Target, an MmcQ/YjbR family DNA-binding protein from Stomatobaculum longum: MTRQELFVLAQQKYGTAPEYPWQDDNAVLRRKDNEKWYAVVLKVAASKLGLTETGEIELLNVKCDPVLLASLRTQAGYFPAYHMNKEKWLSVCLGAPALDAAIADLLALSYELTGPKKRG

Starting binder, a nanobody: QVQLQESGGGLVEAGGSLRLSCLGSGLTNPNYGQGWFRQAPGKEREFVASIIESRGLINYADSVKGRFTISRDNAKNTVYLQMSSLKPEDTAVYYCAGSPSRDNIVWGQGTQVTVSS

This is the structural model for those sequences.
């Protein structure tokens, strides 16, 4: 899934457009109702992720369920959250079609987890 | 309050099958994850499979893909791990895990699976 495809999905599902608070290509998706970030898109040098590749990789940071976070962060295409709380956030590579379904589900989960808490 | 109880472990020959069950009293929110991890002697606990019921989100470790299937029965509040084509390398204590909240994991006591060659 590319960054552009991700932004189309977010607009269609949640009515949100990317914001660029750092005046660069790094982007934020924010809930309209409470203004919380539910996704961050970062360009990161591959070497900073411990990879042997040259150049930059795009990462999607999402808030993640604790069990799912523990399961995914050691798998291919996933990393401990870059520049965010690693106990609550997860990084996933963009640009790999094999991860498209997982990215769509992780985005939806992050949107739910950043929403208002339900009253019991 | 939240308690996980695994069952279904045992001794099985290589190539055999077992089904593990995890009864999760108090784990009622379908938006939170449940899963299976395992620990062999002298090794760290490793991920096996996970499920988030409300999203149909299922993940497997590469070492078990195509051989293991995770599922959930909401009426019984139970998560299953169907294991097929078992190998001696699958020998471990298998732990059920669940998230009762956004912030923590609860673990079961574990069930031993031993695969003989």
């Amino acid at each position: 899934m590319t960054r552009q495809e991700l932004f189309v999905l977010a607009q269609q599902k949640y009515g949100t457009a990317p914001e660029y608070p750092w005046q660069d290509d790094n982007a934020v998706l924010r809930r309209k109702d409470n203004e919380k970030w539910y996704a961050v898109v970062l360009k990161v040098a591959a070497s900073k992720l411990g990879l042997t590749e040259t150049g930059e990789i795009e990462l999607l940071n999402v808030k993640c369920d604790p069990v799912l976070l523990a399961s995914l962060r050691t798998q291919a295409g996933y990393f401990p959250a870059y520049h965010m709380n690693k106990e609550k956030w997860l990084s996933v590579c963009l640009g790999a079609p094999a991860l498209d379904a997982a990215i769509a589900d992780l985005l939806a989960l992050s949107y739910e987890l950043t929403g208002p808490k339900k009253r019991g | 309050q939240v308690q996980l109880q695994e069952s279904g472990g045992g001794l099985v020959e290589a190539g055999g099958s077992l089904r593990l069950s995890c009864l999760g009293s108090g784990l009622t929110n379908p938006n939170y994850g449940q899963g299976w991890f395992r620990q062999a002697p002298g090794k760290e606990r490793e991920f096996v499979a996970s499920i988030i019921e409300s999203r149909g989100l299922i993940n497997y470790a590469d070492s078990v893909k195509g051989r293991f299937t995770i599922s959930r029965d909401n009426a019984k509040n139970t998560v299953y791990l169907q294991m097929s084509s078992l190998k001696p390398e699958d020998t471990a204590v298998y732990y059920c895990a669940g998230s009762p909240s956004r912030d923590n994991i609860v673990w079961g006591q574990g069930t031993q699976v031993t695969v003989s060659s």

The site was a largely helical surface comprising target P66 to L72 and A104 to L113, flanked by loop residues including D65, Q75 and K88. Binder G33 in CDR1 and S99 in CDR3 hydrogen-bonded to target D65, while CDR2 lay against the target's leucines. Framework F37 rested on target A70, and F47 on target S71 and Q75. Numbering is sequential along each chain, rather than by an antibody scheme.

All structures and effects on binding were computed, not measured. Each round made substitutions in the template, the best binder so far.

Round 1 tried S50K/N59S/S101T/R102Y. In CDR2, S50 had hydrogen-bonded to target S71 and N59 had rested on target L72. In CDR3, S101 had grazed target P66, while R102 had lain against target L113 and bonded to its backbone. Predicted binding worsened sharply. No reliable bound arrangement emerged, so no single substitution could be blamed.

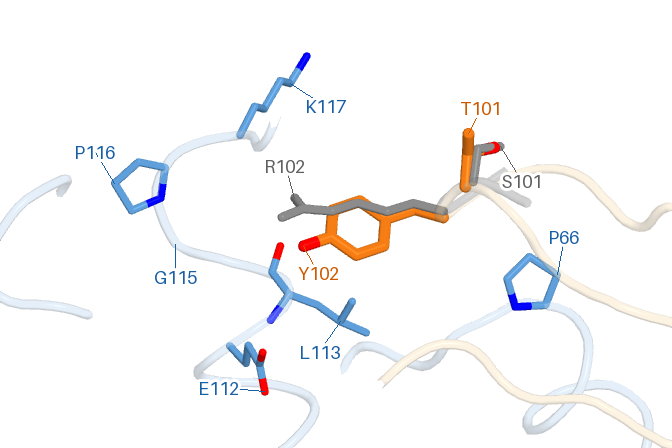
R102Y and S101T near target P66, E112 and L113, with old side chains gray, new ones orange and target residues blue. Here and below, any dashes link polar atoms that lie close in one sampled model; the discussion ignores those that don't recur across predictions.

Round 2 tried N104S, at a CDR3 residue that had only brushed target P66. The variant was predicted to preserve affinity. Serine stayed just as peripheral, suggesting that the asparagine amide contributed little. The template was kept.

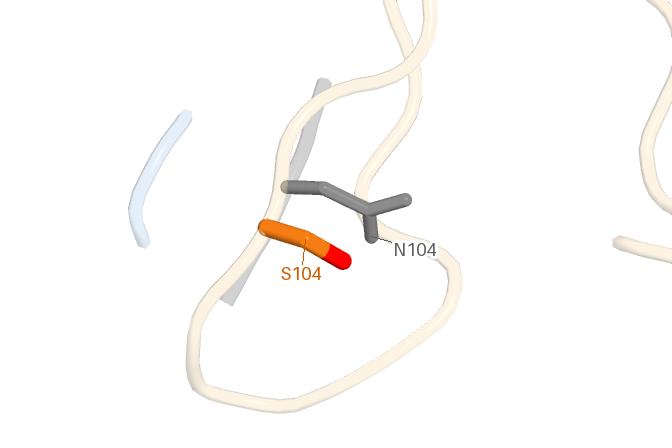
N104S, with no target residue close enough to be drawn.

Round 3 tried N104T, replacing the same asparagine beside target P66. Modelled binding was on par with the template's. Threonine also made only glancing contact, so small, neutral polar residues appeared interchangeable here. N104 stayed.

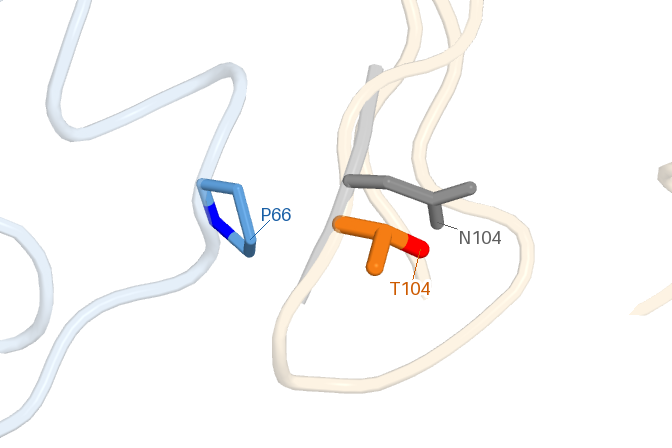
N104T beside target P66.

Round 4 tried G35Q/I52M/L57M/N104E. G35 had skimmed target V67, and N104 target P66. In CDR2, I52 had sat against target L68 and L109, and L57 against target L68 and D105. Binding was predicted to deteriorate greatly. The variant could not be placed with confidence. Crowding at 35 or flexible methionines fitting the leucines poorly were possible causes, but neither was isolated.

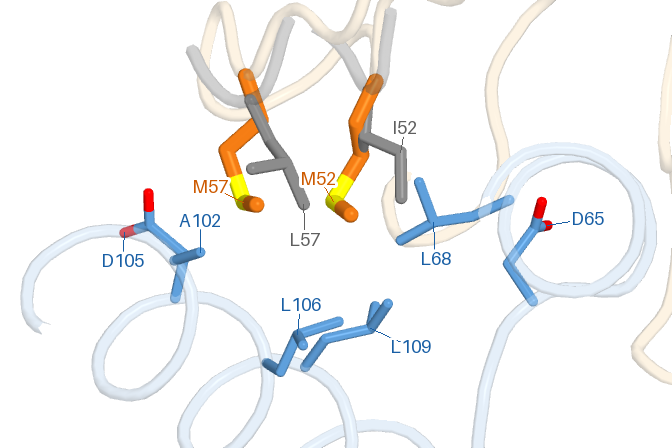
I52M and L57M overlaid on the template's pose, near target D65, L68, D105 and L109.

Round 5 tried N59K/A97N/G98V/S99G. N59 had contacted target L72, A97 and G98 had bordered target V67, and S99 had hydrogen-bonded to target D65 and the V67 backbone. The variant was predicted to lower affinity substantially. Its placement was uncertain. Losing the serine hydroxyl and enlarging the base of CDR3 were both plausible liabilities.

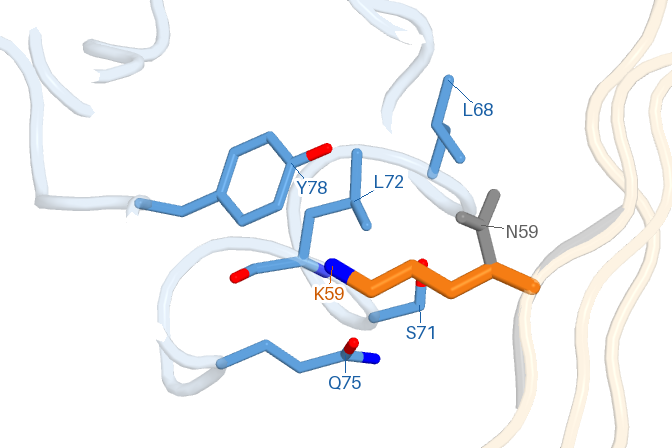
N59K overlaid on the template's pose, near target L68, S71, L72 and Q75.

Round 6 tried R102S. Besides contacting target L113, the arginine had sat near the like charge of target K63. Computed binding was comparable to the template's. Serine merely grazed target P66, and binder L57 lost contact with target L68. The arginine therefore seemed dispensable, perhaps because repulsion had offset its useful contacts. The template was unchanged.

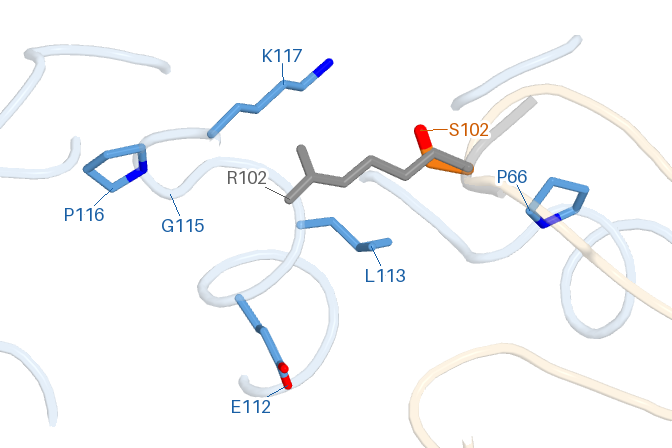
R102S near target P66, E112 and L113.

Round 7 tried Q34T, at a CDR1 residue in marginal contact with target V67. Predicted binding improved. Threonine was equally marginal, but binder R102 exchanged its bond to the target L113 backbone for salt bridges with target D65 and E112. Binder I52 lost target L109, and L57 lost target L68. Position 34 usually faces a nanobody's core, so a shorter, branched residue may have helped indirectly by repositioning the loops. Q34T entered the template.

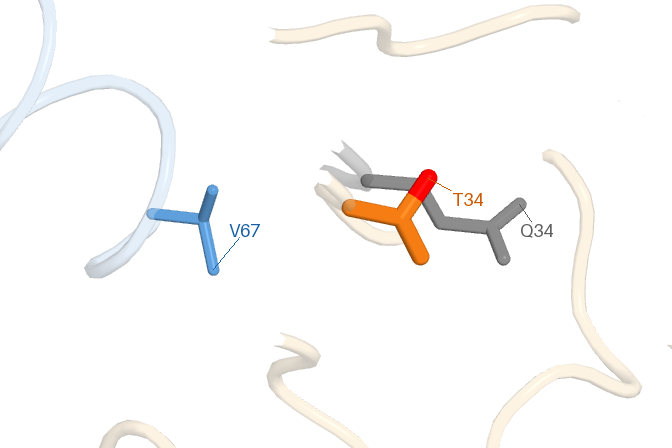
Q34T beside target V67.

Round 8 tried N104E alone, again replacing the asparagine at the edge of target P66. The variant was predicted to lower affinity. Glutamate gained no contact, and binder S99 drew away from target P66. Binder R102 gave up its salt bridges for bonds to the backbone of target L113 and G115. Since serine and threonine had been tolerated, the added negative charge or length may have disturbed CDR3. The substitution was dropped.

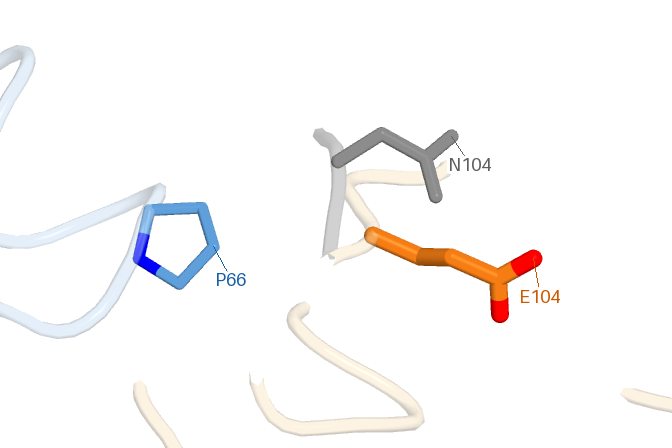
N104E beside target P66.

Round 9 tried I52T/L57F/R102W/D103M. I52 had pressed on target D65 and L68, and L57 on target D105. R102 had paired with target D65 and E112 and touched L113, while D103 had paired with target K88. Modelled binding was far worse than the template's. No dependable complex was obtained. Removing the charged partners while adding bulky rings may have been responsible, though the individual effects were inseparable.

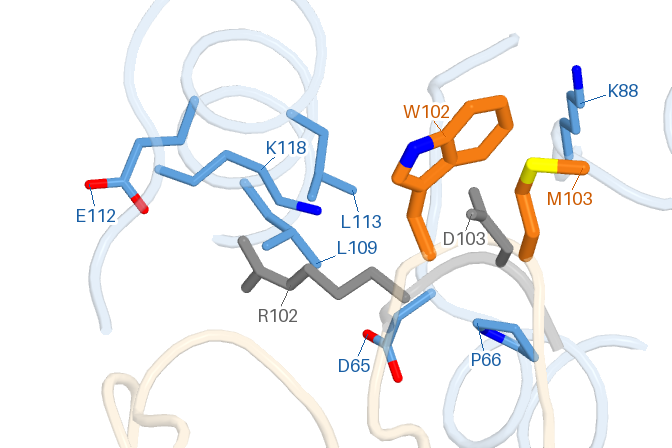
R102W and D103M near target D65, K88, E112 and L113.

Round 10 tried I52V, shortening the CDR2 residue that lay against target D65 and L68. Binding was predicted to strengthen. Valine nestled against target L68 and L109, binder N31 reached target E112, and Y32 reached target D65 and L113. Meanwhile, binder R55 lost target A108 and a salt bridge to E112, and L57 left target D105. The smaller hydrophobic residue probably fitted the leucines better and let CDR1 approach. I52V joined the template.

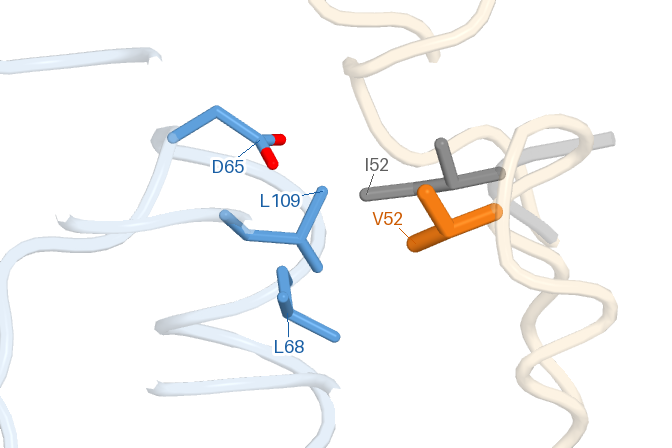
I52V near target D65, L68 and L109.

Round 11 tried T34I, where threonine had lightly touched target V67. The variant was predicted to retain affinity. Isoleucine made the same faint contact, suggesting that the branched shape they share mattered more than the hydroxyl. T34 was kept.

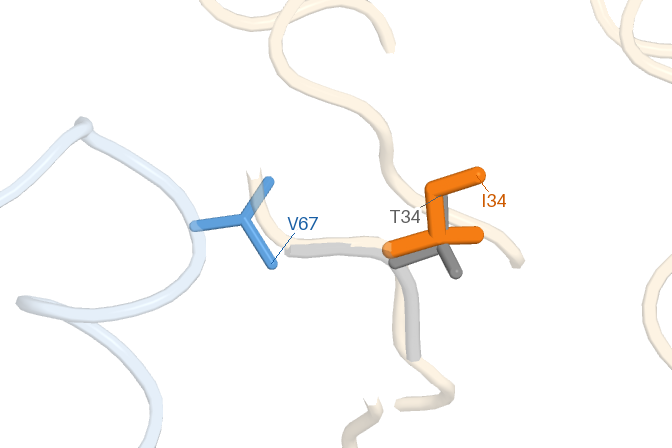
T34I beside target V67.

Round 12 tried G35D/A97K/S99N/D103P. G35 and A97 had bordered target V67, S99 had bonded to target D65 and the V67 backbone, and D103 had formed a salt bridge with target K88. Computed binding fell far below the template's. The model settled on no trustworthy arrangement. New charges beside a hydrophobic valine, or disruption of the polar contacts of CDR3, could each have contributed.

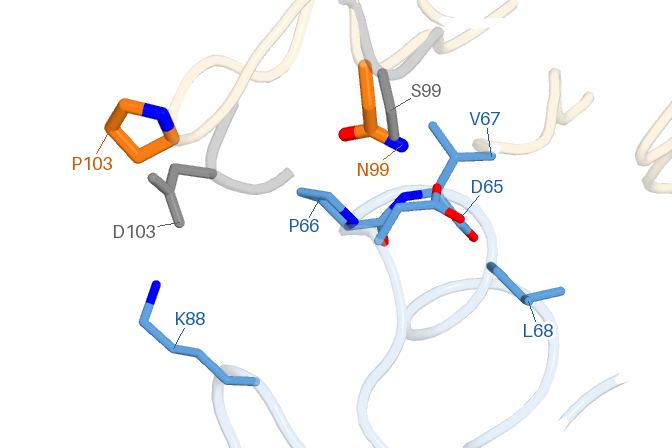
S99N and D103P overlaid on the template's pose, near target D65, V67 and K88.

Round 13 tried S101L, at the CDR3 serine that had brushed target P66. Predicted binding weakened greatly. Leucine found no consistent partner on the target, and the contacts did not explain so large a loss. A small polar residue may have been needed to maintain the loop's shape. S101 stayed.

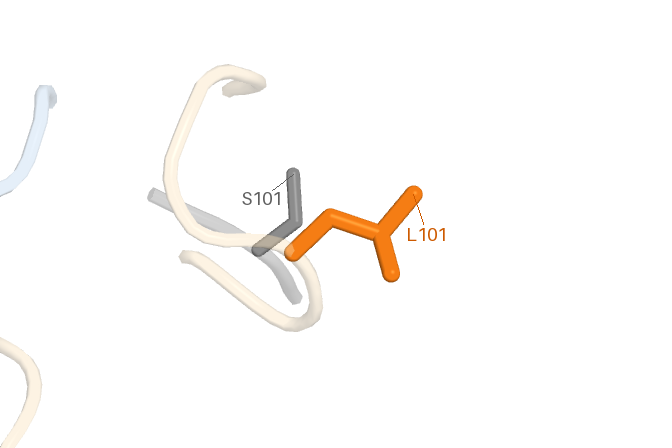
S101L, with no target residue close enough to be drawn.

Round 14 tried N31S/Y32L/G33A/R102K. N31 had rested on target E112, Y32 on target D65 and L113, and the G33 backbone had bonded to target D65. R102 by then lay against target L113 and K117, bonded to the L113 backbone, and sat near the like charge of target K36. The variant was predicted to enhance affinity. S31 hydrogen-bonded to target E112, and L32 retained contact with target D65. A33 kept the backbone bond and added packing against target V67 and L68. K102 made only light contacts, and binder L57 lost target L68. A closer CDR1 fit and less repulsion were plausible reasons, though no substitution could be credited alone. All four passed into the template.

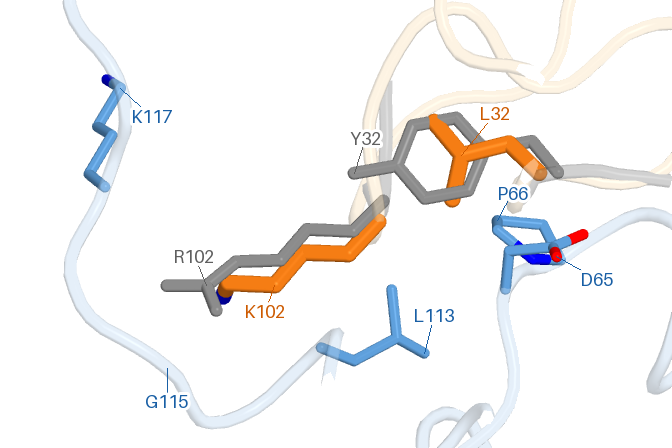
R102K and Y32L near target D65, P66, L113 and K117.

Round 15 tried S50Y/V52L/D103Q/N104W. S50 had bonded to target S71, V52 had contacted target L68 and L109, D103 had paired with target K88, and N104 had skimmed target P66. Modelled binding was much worse than the template's. Y50 leaned on target L68 without the S71 bond, L52 kept only target L109, Q103 lost the salt bridge, and W104 stayed peripheral. Binder S99 gained packing on target P66, but CDR1 lost its hold on target D65 and E112. The added bulk may collectively have pushed CDR1 away.

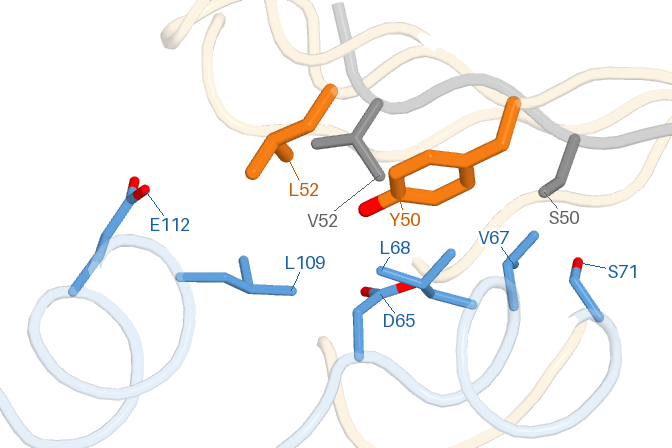
S50Y and V52L near target L68, S71 and L109.

Round 16 tried G98R, at the CDR3 glycine bordering target V67. Predicted binding worsened. Arginine also barely reached that valine, so the contacts gave no explanation. A long, charged side chain may have strained the base of the loop. G98 was retained.

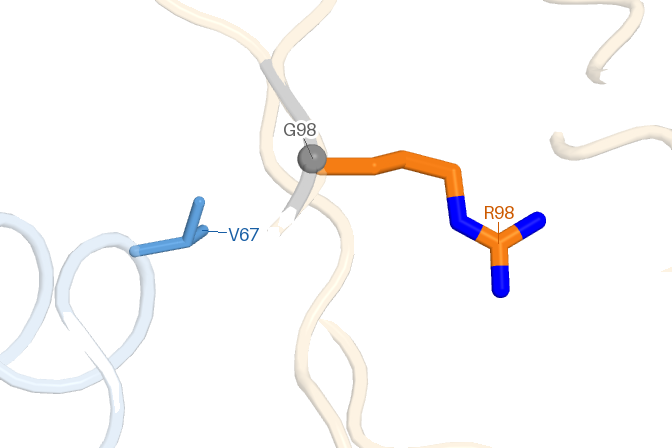
G98R beside target V67.

The best design was the template from round 14, carrying N31S/Y32L/G33A/Q34T/I52V/R102K. It was predicted to bind far better than the starting nanobody, with a confidently modelled interface.

Final binder: QVQLQESGGGLVEAGGSLRLSCLGSGLTNPSLATGWFRQAPGKEREFVASIVESRGLINYADSVKGRFTISRDNAKNTVYLQMSSLKPEDTAVYYCAGSPSKDNIVWGQGTQVTVSS

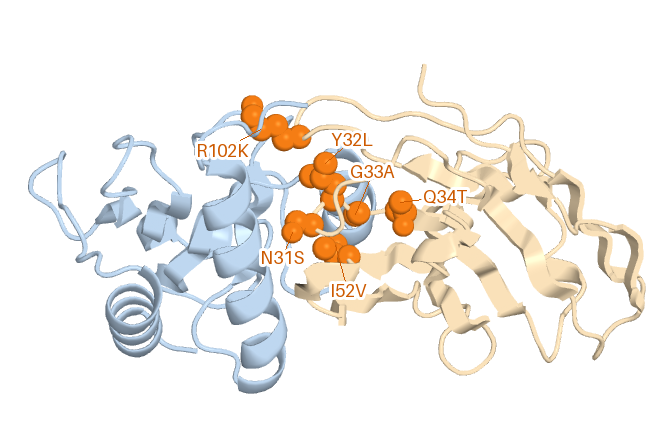
The final complex, with the target pale blue, the binder pale orange and side chains that differ from the start shown as orange spheres.

The predictions favored compact hydrophobic residues against the target's V67, L68 and L109, supplied by binder A33 and V52, with I105 covering target P66 and V67. Around these lay polar anchors: the A33 backbone and S99 to target D65, S31 to target E112, S50 to target S71, and the Y60 backbone to target Q75. Binder D103 paired with target K88, and R55 with target D105. Binder F37, F47, L32, L57 and N59 completed the packing. Most of these roles rested on modelled contacts rather than isolated substitutions.

Away from the main contacts, the predictions favored threonine or isoleucine at binder position 34, glycine at 98, serine at 101 and a small, neutral polar residue at 104, while 102 did not require arginine. They disfavored arginine at 98, leucine at 101 and glutamate at 104, along with combinations that added bulk beside the target's hydrophobic patch or replaced S50, S99 or D103.